# Designing a minibinder for tRNA nucleotidyltransferase

The target is tRNA nucleotidyltransferase from Gammaproteobacteria.

Target sequence: MKDYLLSLLLDLDGIEQDPYYHPEGDALFHSLQVFQHAHQQSDQPLLWAAALFHDVGKACGSKEHDKVGADMLRGVLNERIVWLVEHHLDLLIAPSQTKRKLRKHSLQLKQLQQLRHWDLSGREFNAEVISPQQAITLLDPYFTQIVA

Starting binder: SPAERRRRNAQRRQRRKRAILIKIVFAGEVRRKIEELQRQLAAGEGDADEVAAQIRRTERQFRYLLIAIGLGIIRLPRQIREHAEQDARDDAQ

Co-folded model of the target and the binder:
Amino acid sequence: MKDYLLSLLLDLDGIEQDPYYHPEGDALFHSLQVFQHAHQQSDQPLLWAAALFHDVGKACGSKEHDKVGADMLRGVLNERIVWLVEHHLDLLIAPSQTKRKLRKHSLQLKQLQQLRHWDLSGREFNAEVISPQQAITLLDPYFTQIVA
Amino acid sequence: SPAERRRRNAQRRQRRKRAILIKIVFAGEVRRKIEELQRQLAAGEGDADEVAAQIRRTERQFRYLLIAIGLGIIRLPRQIREHAEQDARDDAQ
Repeated sequence: MKDYLLSLLLDLDGIEQDPYYHPEGDALFHSLQVFQHAHQQSDQPLLWAAALFHDVGKACGSKEHDKVGADMLRGVLNERIVWLVEHHLDLLIAPSQTKRKLRKHSLQLKQLQQLRHWDLSGREFNAEVISPQQAITLLDPYFTQIVA
Repeated sequence: SPAERRRRNAQRRQRRKRAILIKIVFAGEVRRKIEELQRQLAAGEGDADEVAAQIRRTERQFRYLLIAIGLGIIRLPRQIREHAEQDARDDAQ
């Protein structure tokens, strides 16, 4: 389980992103920054995990990486985390439609808004980041919550 | 320093090899899950529409794992070559 999750993060090492939108460079560095924001600004391990793994689909290319990443995590992570990963681009692509669909699901909407905020914040060129192993170690006490 | 860079690069290459191997093992587990779901569908176990949907989702997961494995296999020789070229530049100063 933890080995598989680590392997997904390690696949992001050296995957370049569009420098216009991502001055920070590779997708692993970005994912670790987003995790650190979530860990520092929330006490919800489900959100920490969603932040850490939100871009794992980029190992297969950038097209629909939200859907690809969710499929790679399905049956491995808690379905709430998979849902957050699957939908983490919805507020970017279709903000009004997303808010309308989730009008009776205020927690899900709030969590997507939080994840979107951290995703945007995790683009610092010179940030210091923990290792992917250290990030998974921070999740260890909560593993029964975050696995399927 | 060049020595630190060489050590870090060796660790990165080893981690990529490990990541490929871990995913190959996990892809085998996913394939076995597909076979079990197919058995359930054929035996009339559970809600047929839900089991069929699970098969389709698990098949997508399997395909993406194979793509990730294949891309890792392609990327590893490139990474090895790039690190060897960097080591040669470091040695030449």

All structures and binding outcomes here are computed predictions, not experimental measurements.

## Phe26 to Tyr and Ala68 to Ile

Problem: Binder Phe26, in helix 1, rests against target Tyr4, while Ala68, in helix 2, grazes target Asp11, Cys60 and Met72. What happens with Tyr and Ile in their places?

Solution: The pair is predicted to destabilize the complex. Tyr26 adds target Val76 and Ile68 meets target Ala59 and Cys60, but binder Ile67 loses Cys60 and binder Arg16 loses its hydrogen bond to target Asp13. The added bulk may displace neighbors.

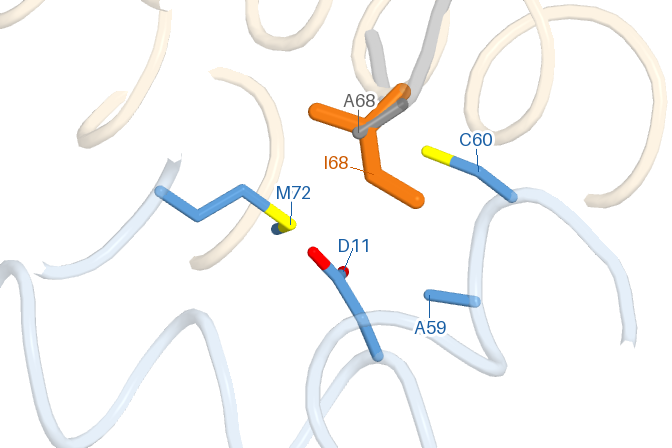
Ala68 to Ile, with the old side chain gray, the new one orange, and target Asp11, Ala59, Cys60 and Met72 blue. In every panel, a dashed line is a polar contact in that particular model; only those that persist from model to model count as bonds in the text.

## Ile22 to Phe and Ala68 to Ser

Problem: Binder Ile22, in helix 1, lies against target Asp3 and Ser7. How does Phe fare there, together with Ser at the lightly engaged position 68?

Solution: This candidate is a much poorer predicted binder. Phe22 keeps the same partners and Ser68 hydrogen-bonds to target Asp11, but helix 1 loses contact with target Leu10 and the backbones of Ser7 and Asp13. The helix may shift, through either substitution.

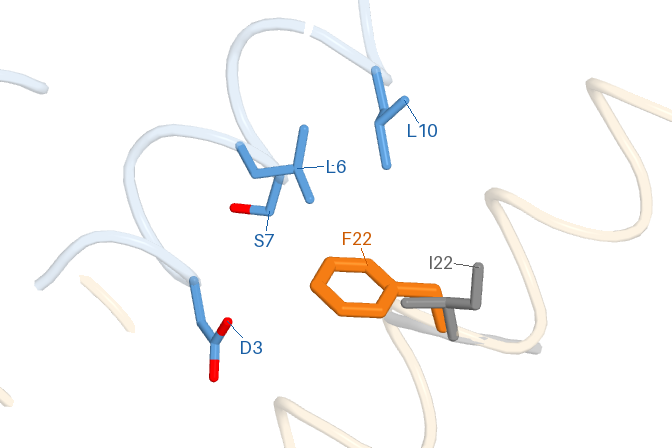
Ile22 to Phe near target Asp3, Leu6, Ser7 and Leu10, with the old binder overlaid on the new pose.

## Phe26 to Leu

Problem: Can aliphatic Leu replace the ring of binder Phe26 against target Tyr4?

Solution: The substitution is expected to hurt greatly. Leu26 still touches Tyr4, but binder Lys23 no longer does, and other helix 1 contacts rearrange. A flat aromatic face probably supports Tyr4 better.

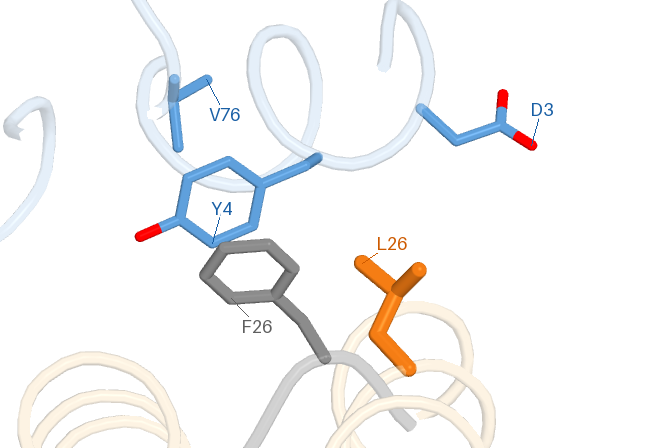
Phe26 to Leu beside target Asp3, Tyr4 and Val76.

## Arg75 to Lys

Problem: Binder Arg75, in helix 2, hydrogen-bonds to the backbone of target Ala59. What follows from swapping in Lys, also positive?

Solution: The swap is predicted to destabilize the complex. Lys75 finds no lasting partner, suggesting that arginine's reach and hydrogen-bonding geometry matter beyond its charge.

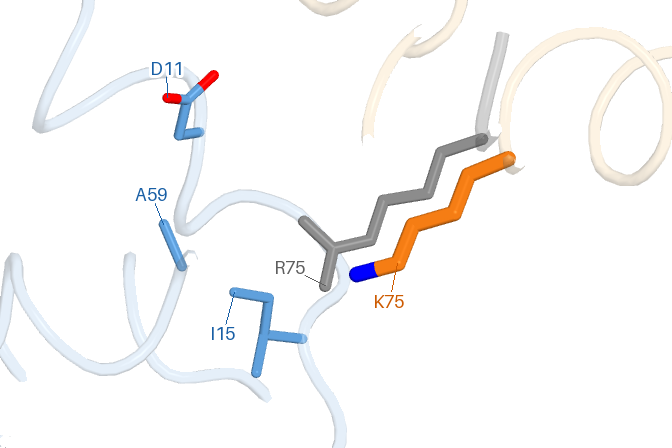
Arg75 to Lys with target Asp11, Ile15 and Ala59.

## Val30 to Ala

Problem: Binder Val30, in helix 1, has no consistent contact with the target. What does trimming it to Ala do?

Solution: It yields a far poorer predicted binder. Ala30 also stays clear of the target, and small contact shifts elsewhere do not explain the drop. Valine may support the binder's own fold.

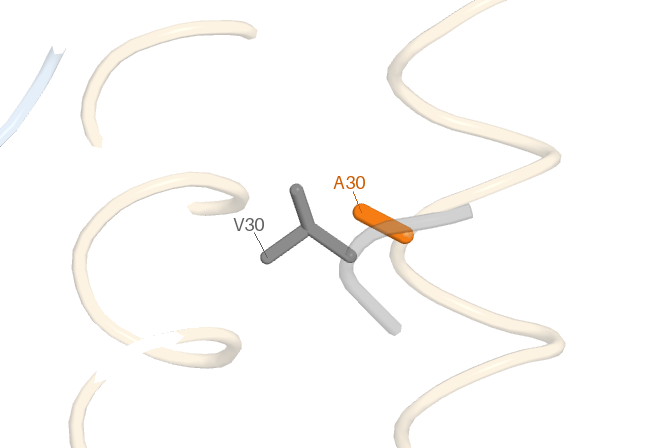
Val30 to Ala, with no target residue close enough to draw.

## Gln61 to Leu

Problem: In helix 2, binder Gln61 touches target Asp71 and hydrogen-bonds to the backbone of target Arg74. How does nonpolar Leu compare?

Solution: Leu is predicted to stabilize the complex, and this candidate replaces the starting design as the baseline. Leu61 trades the old contacts for target Met72, which binder Tyr64 now also reaches. Covering the hydrophobic methionine plausibly outweighs the lost hydrogen bond.

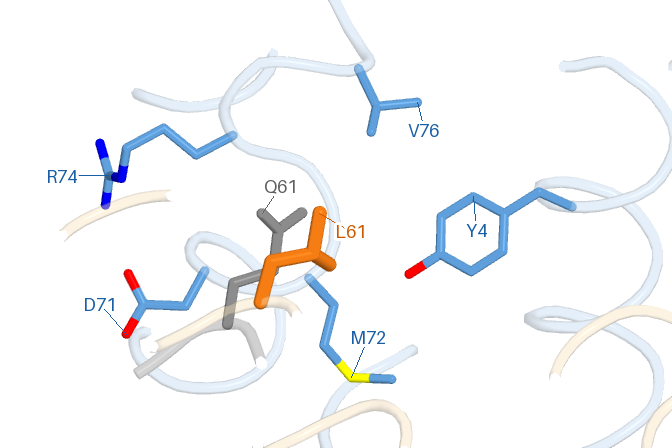
Gln61 to Leu among target Tyr4, Asp71, Met72, Arg74 and Val76.

## Leu65 to His and Ala68 to Gly

Problem: On helix 2, binder Leu65 meets target Tyr4, and Ala68 skims target Asp11, Cys60 and Met72. What if they become His and Gly?

Solution: Together they are expected to hurt substantially. His65 keeps Tyr4, but binder Phe26 loses it, and Gly68 makes no stable contact. Histidine may be too polar here, or glycine may loosen the helix.

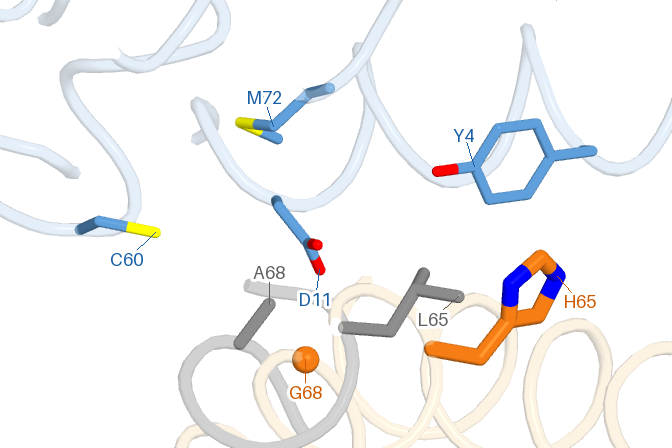
Leu65 to His and Ala68 to Gly with target Tyr4, Asp11, Cys60 and Met72.

## Arg57 to Lys and Leu71 to Thr

Problem: Along helix 2, binder Arg57 lies against target Arg74, and Leu71 against target Cys60. Do Lys and Thr help or hurt?

Solution: The result is a poorer predicted binder. Lys57 retains Arg74, but Thr71 only brushes target Ala59, and binder Arg75 loses its hydrogen bond there. Threonine is probably too short to cover Cys60, though its effect is not isolated.

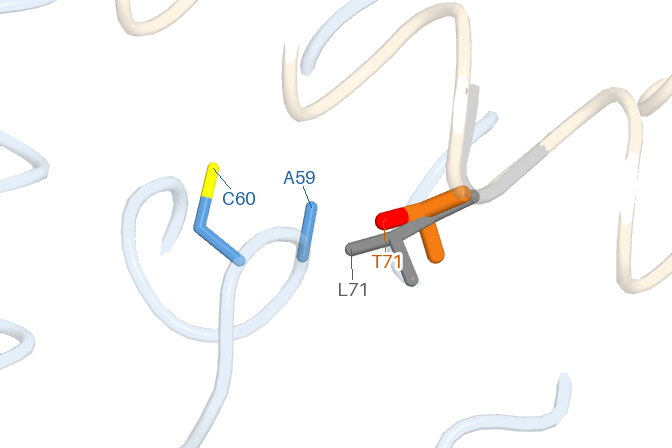
Leu71 to Thr beside target Ala59 and Cys60.

## Gln14 to Glu

Problem: Binder Gln14, in helix 1, has no regular partner on the target. Does the negative charge of Glu make a difference?

Solution: Predicted binding is essentially unchanged, and the baseline keeps Gln. Glu14 likewise stays out of contact, which probably explains the tolerance.

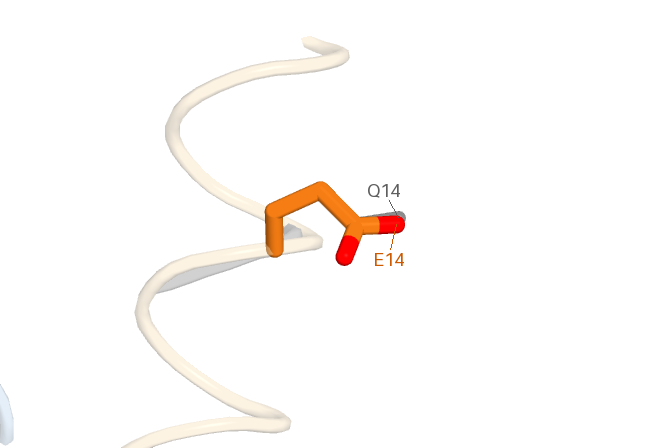
Gln14 to Glu, with no target residue near enough to show.

## Ile22 to Phe and Arg75 to Phe

Problem: Binder Ile22 contacts target Asp3 and Ser7, while Arg75 bonds to the backbone of target Ala59. What does Phe at both positions bring?

Solution: This combination is predicted to destabilize the complex. Phe22 keeps its partners, but Phe75 cannot donate the hydrogen bond. Binder Leu71 also leaves target Cys60, and binder Arg60 loses its salt bridge to target Asp71. A looser helix 2 may be responsible.

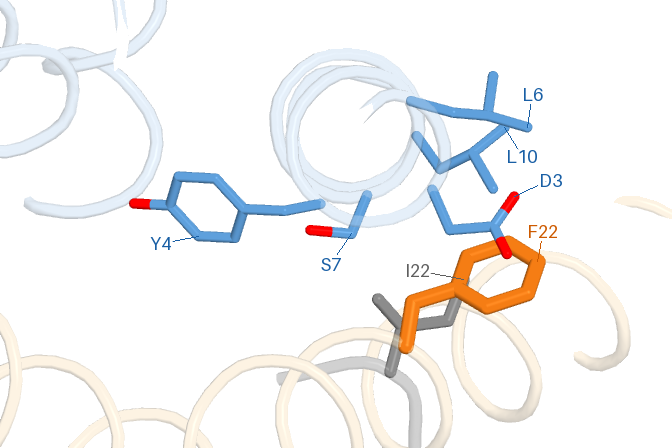
Ile22 to Phe with target Asp3, Tyr4, Leu6, Ser7 and Leu10.

## Tyr64 to Phe

Problem: Binder Tyr64, in helix 2, covers target Val68, Asp71 and Met72. What happens when Phe removes its hydroxyl?

Solution: The removal is expected to hurt. Phe64 touches the same residues, so the contacts offer no clear cause. The hydroxyl may suit the polar surroundings of Asp71.

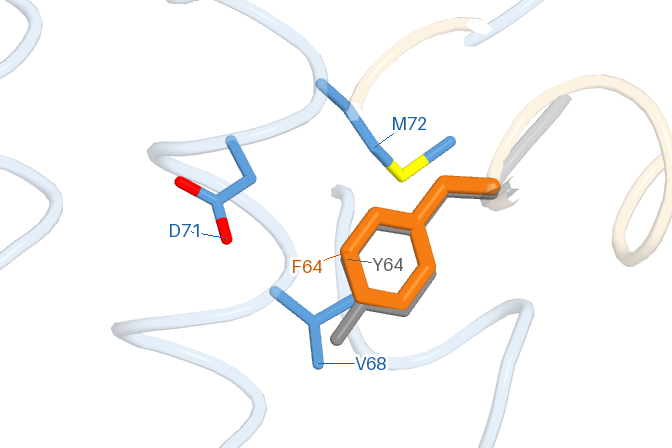
Tyr64 to Phe against target Val68, Asp71 and Met72.

## Arg15 to Asp and Arg57 to Asp

Problem: Binder Arg15, in helix 1, leans on target Leu10, and Arg57 on target Arg74. What comes of reversing both charges with Asp?

Solution: The candidate is a better predicted binder and becomes the baseline. Both aspartates keep those partners, and binder Lys23 regains target Tyr4, a contact lost when Leu61 arrived. Asp57 plausibly suits the positive Arg74, but neither substitution can be credited alone.

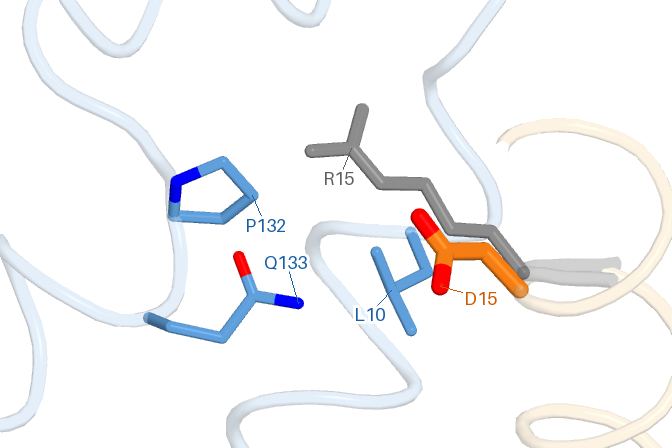
Arg15 to Asp near target Leu10, Pro132 and Gln133.

## Ile67 to Glu

Problem: Binder Ile67, in helix 2, sits against target Cys60. How does charged Glu do there?

Solution: The substitution is predicted to be about neutral, so Ile stays. Glu67 still reaches Cys60, perhaps because its methylene groups supply enough contact.

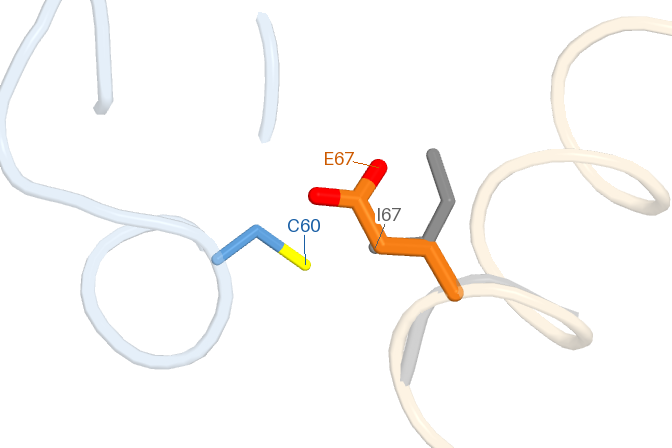
Ile67 to Glu beside target Cys60.

## Asp15 to Met and Ala19 to Lys

Problem: In helix 1, binder Asp15 touches target Leu10, and Ala19 touches target Ser7 and Leu10. What do the longer Met and Lys change?

Solution: They are predicted to destabilize the complex strongly. Met15 keeps Leu10, and Lys19 adds a hydrogen bond to its backbone and a salt bridge to target Asp11, while binder Lys23 loses target Tyr4. These contacts hardly explain so large a drop. Lysine may crowd a space suited to alanine, or losing Asp15 may be costly.

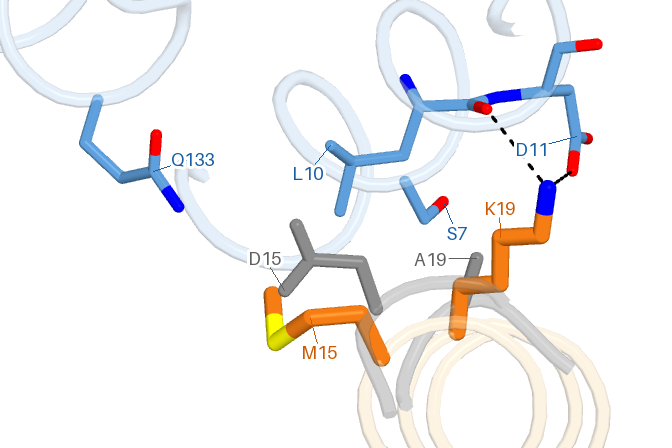
Ala19 to Lys and Asp15 to Met with target Ser7, Leu10, Asp11 and Gln133.

## Arg18 to Gln

Problem: In the baseline, binder Arg18 of helix 1 grazes target Asp3, Leu6 and Gln133. What is the effect of uncharged Gln?

Solution: Little changes in predicted binding, and Arg is retained. Gln18 just brushes target Leu6 and Leu10, suggesting a peripheral position.

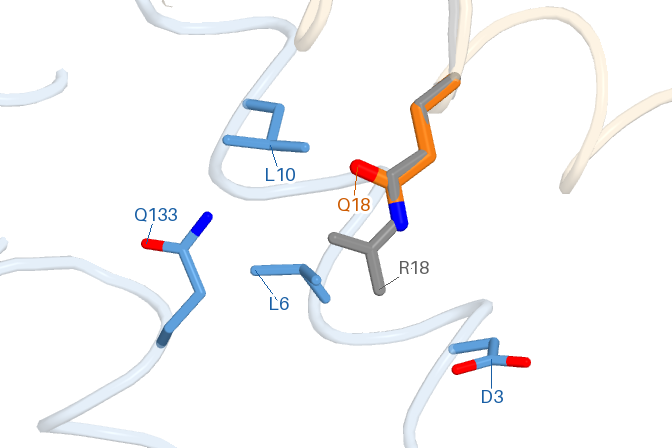
Arg18 to Gln near target Asp3, Leu6, Leu10 and Gln133.

## What the target wants from a binder

The best design carries Gln61 to Leu, Arg15 to Asp and Arg57 to Asp. It is a far better predicted binder than the start, with a confidently modelled interface.

Final binder: SPAERRRRNAQRRQDRKRAILIKIVFAGEVRRKIEELQRQLAAGEGDADEVAAQIRDTERLFRYLLIAIGLGIIRLPRQIREHAEQDARDDAQ

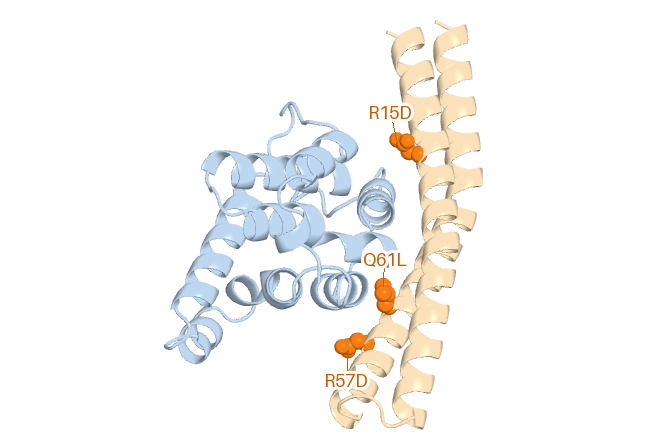
The final complex, with the target pale blue, the binder pale orange and the substituted side chains as orange spheres.

On binder helix 1, the predictions favor aromatic Phe26 against target Tyr4, and Val30 over Ala despite its lack of contact. The best design also pairs positive Arg12 and Lys23 with target Asp13 and Asp11, bonds Arg16 to the Asp13 backbone, and sets Ala19 and Ile22 against target Ser7.

On helix 2, they favor hydrophobic Leu61 and hydroxyl-bearing Tyr64 over target Met72, and long Arg75 reaching the backbone of target Ala59. Nonpolar Leu65 and Leu71 cover target Tyr4 and Cys60, and Arg60 pairs with target Asp71. Aspartates at binder positions 15 and 57 are favored as a pair, while positions 14, 18 and 67 tolerate the substitutions tried.

The predictions argue against binder Leu26, Ala30, Phe64 and Lys75. They also caution against Lys19, Phe22, His65, Thr71 and replacing Ala68, although those appear only alongside other substitutions.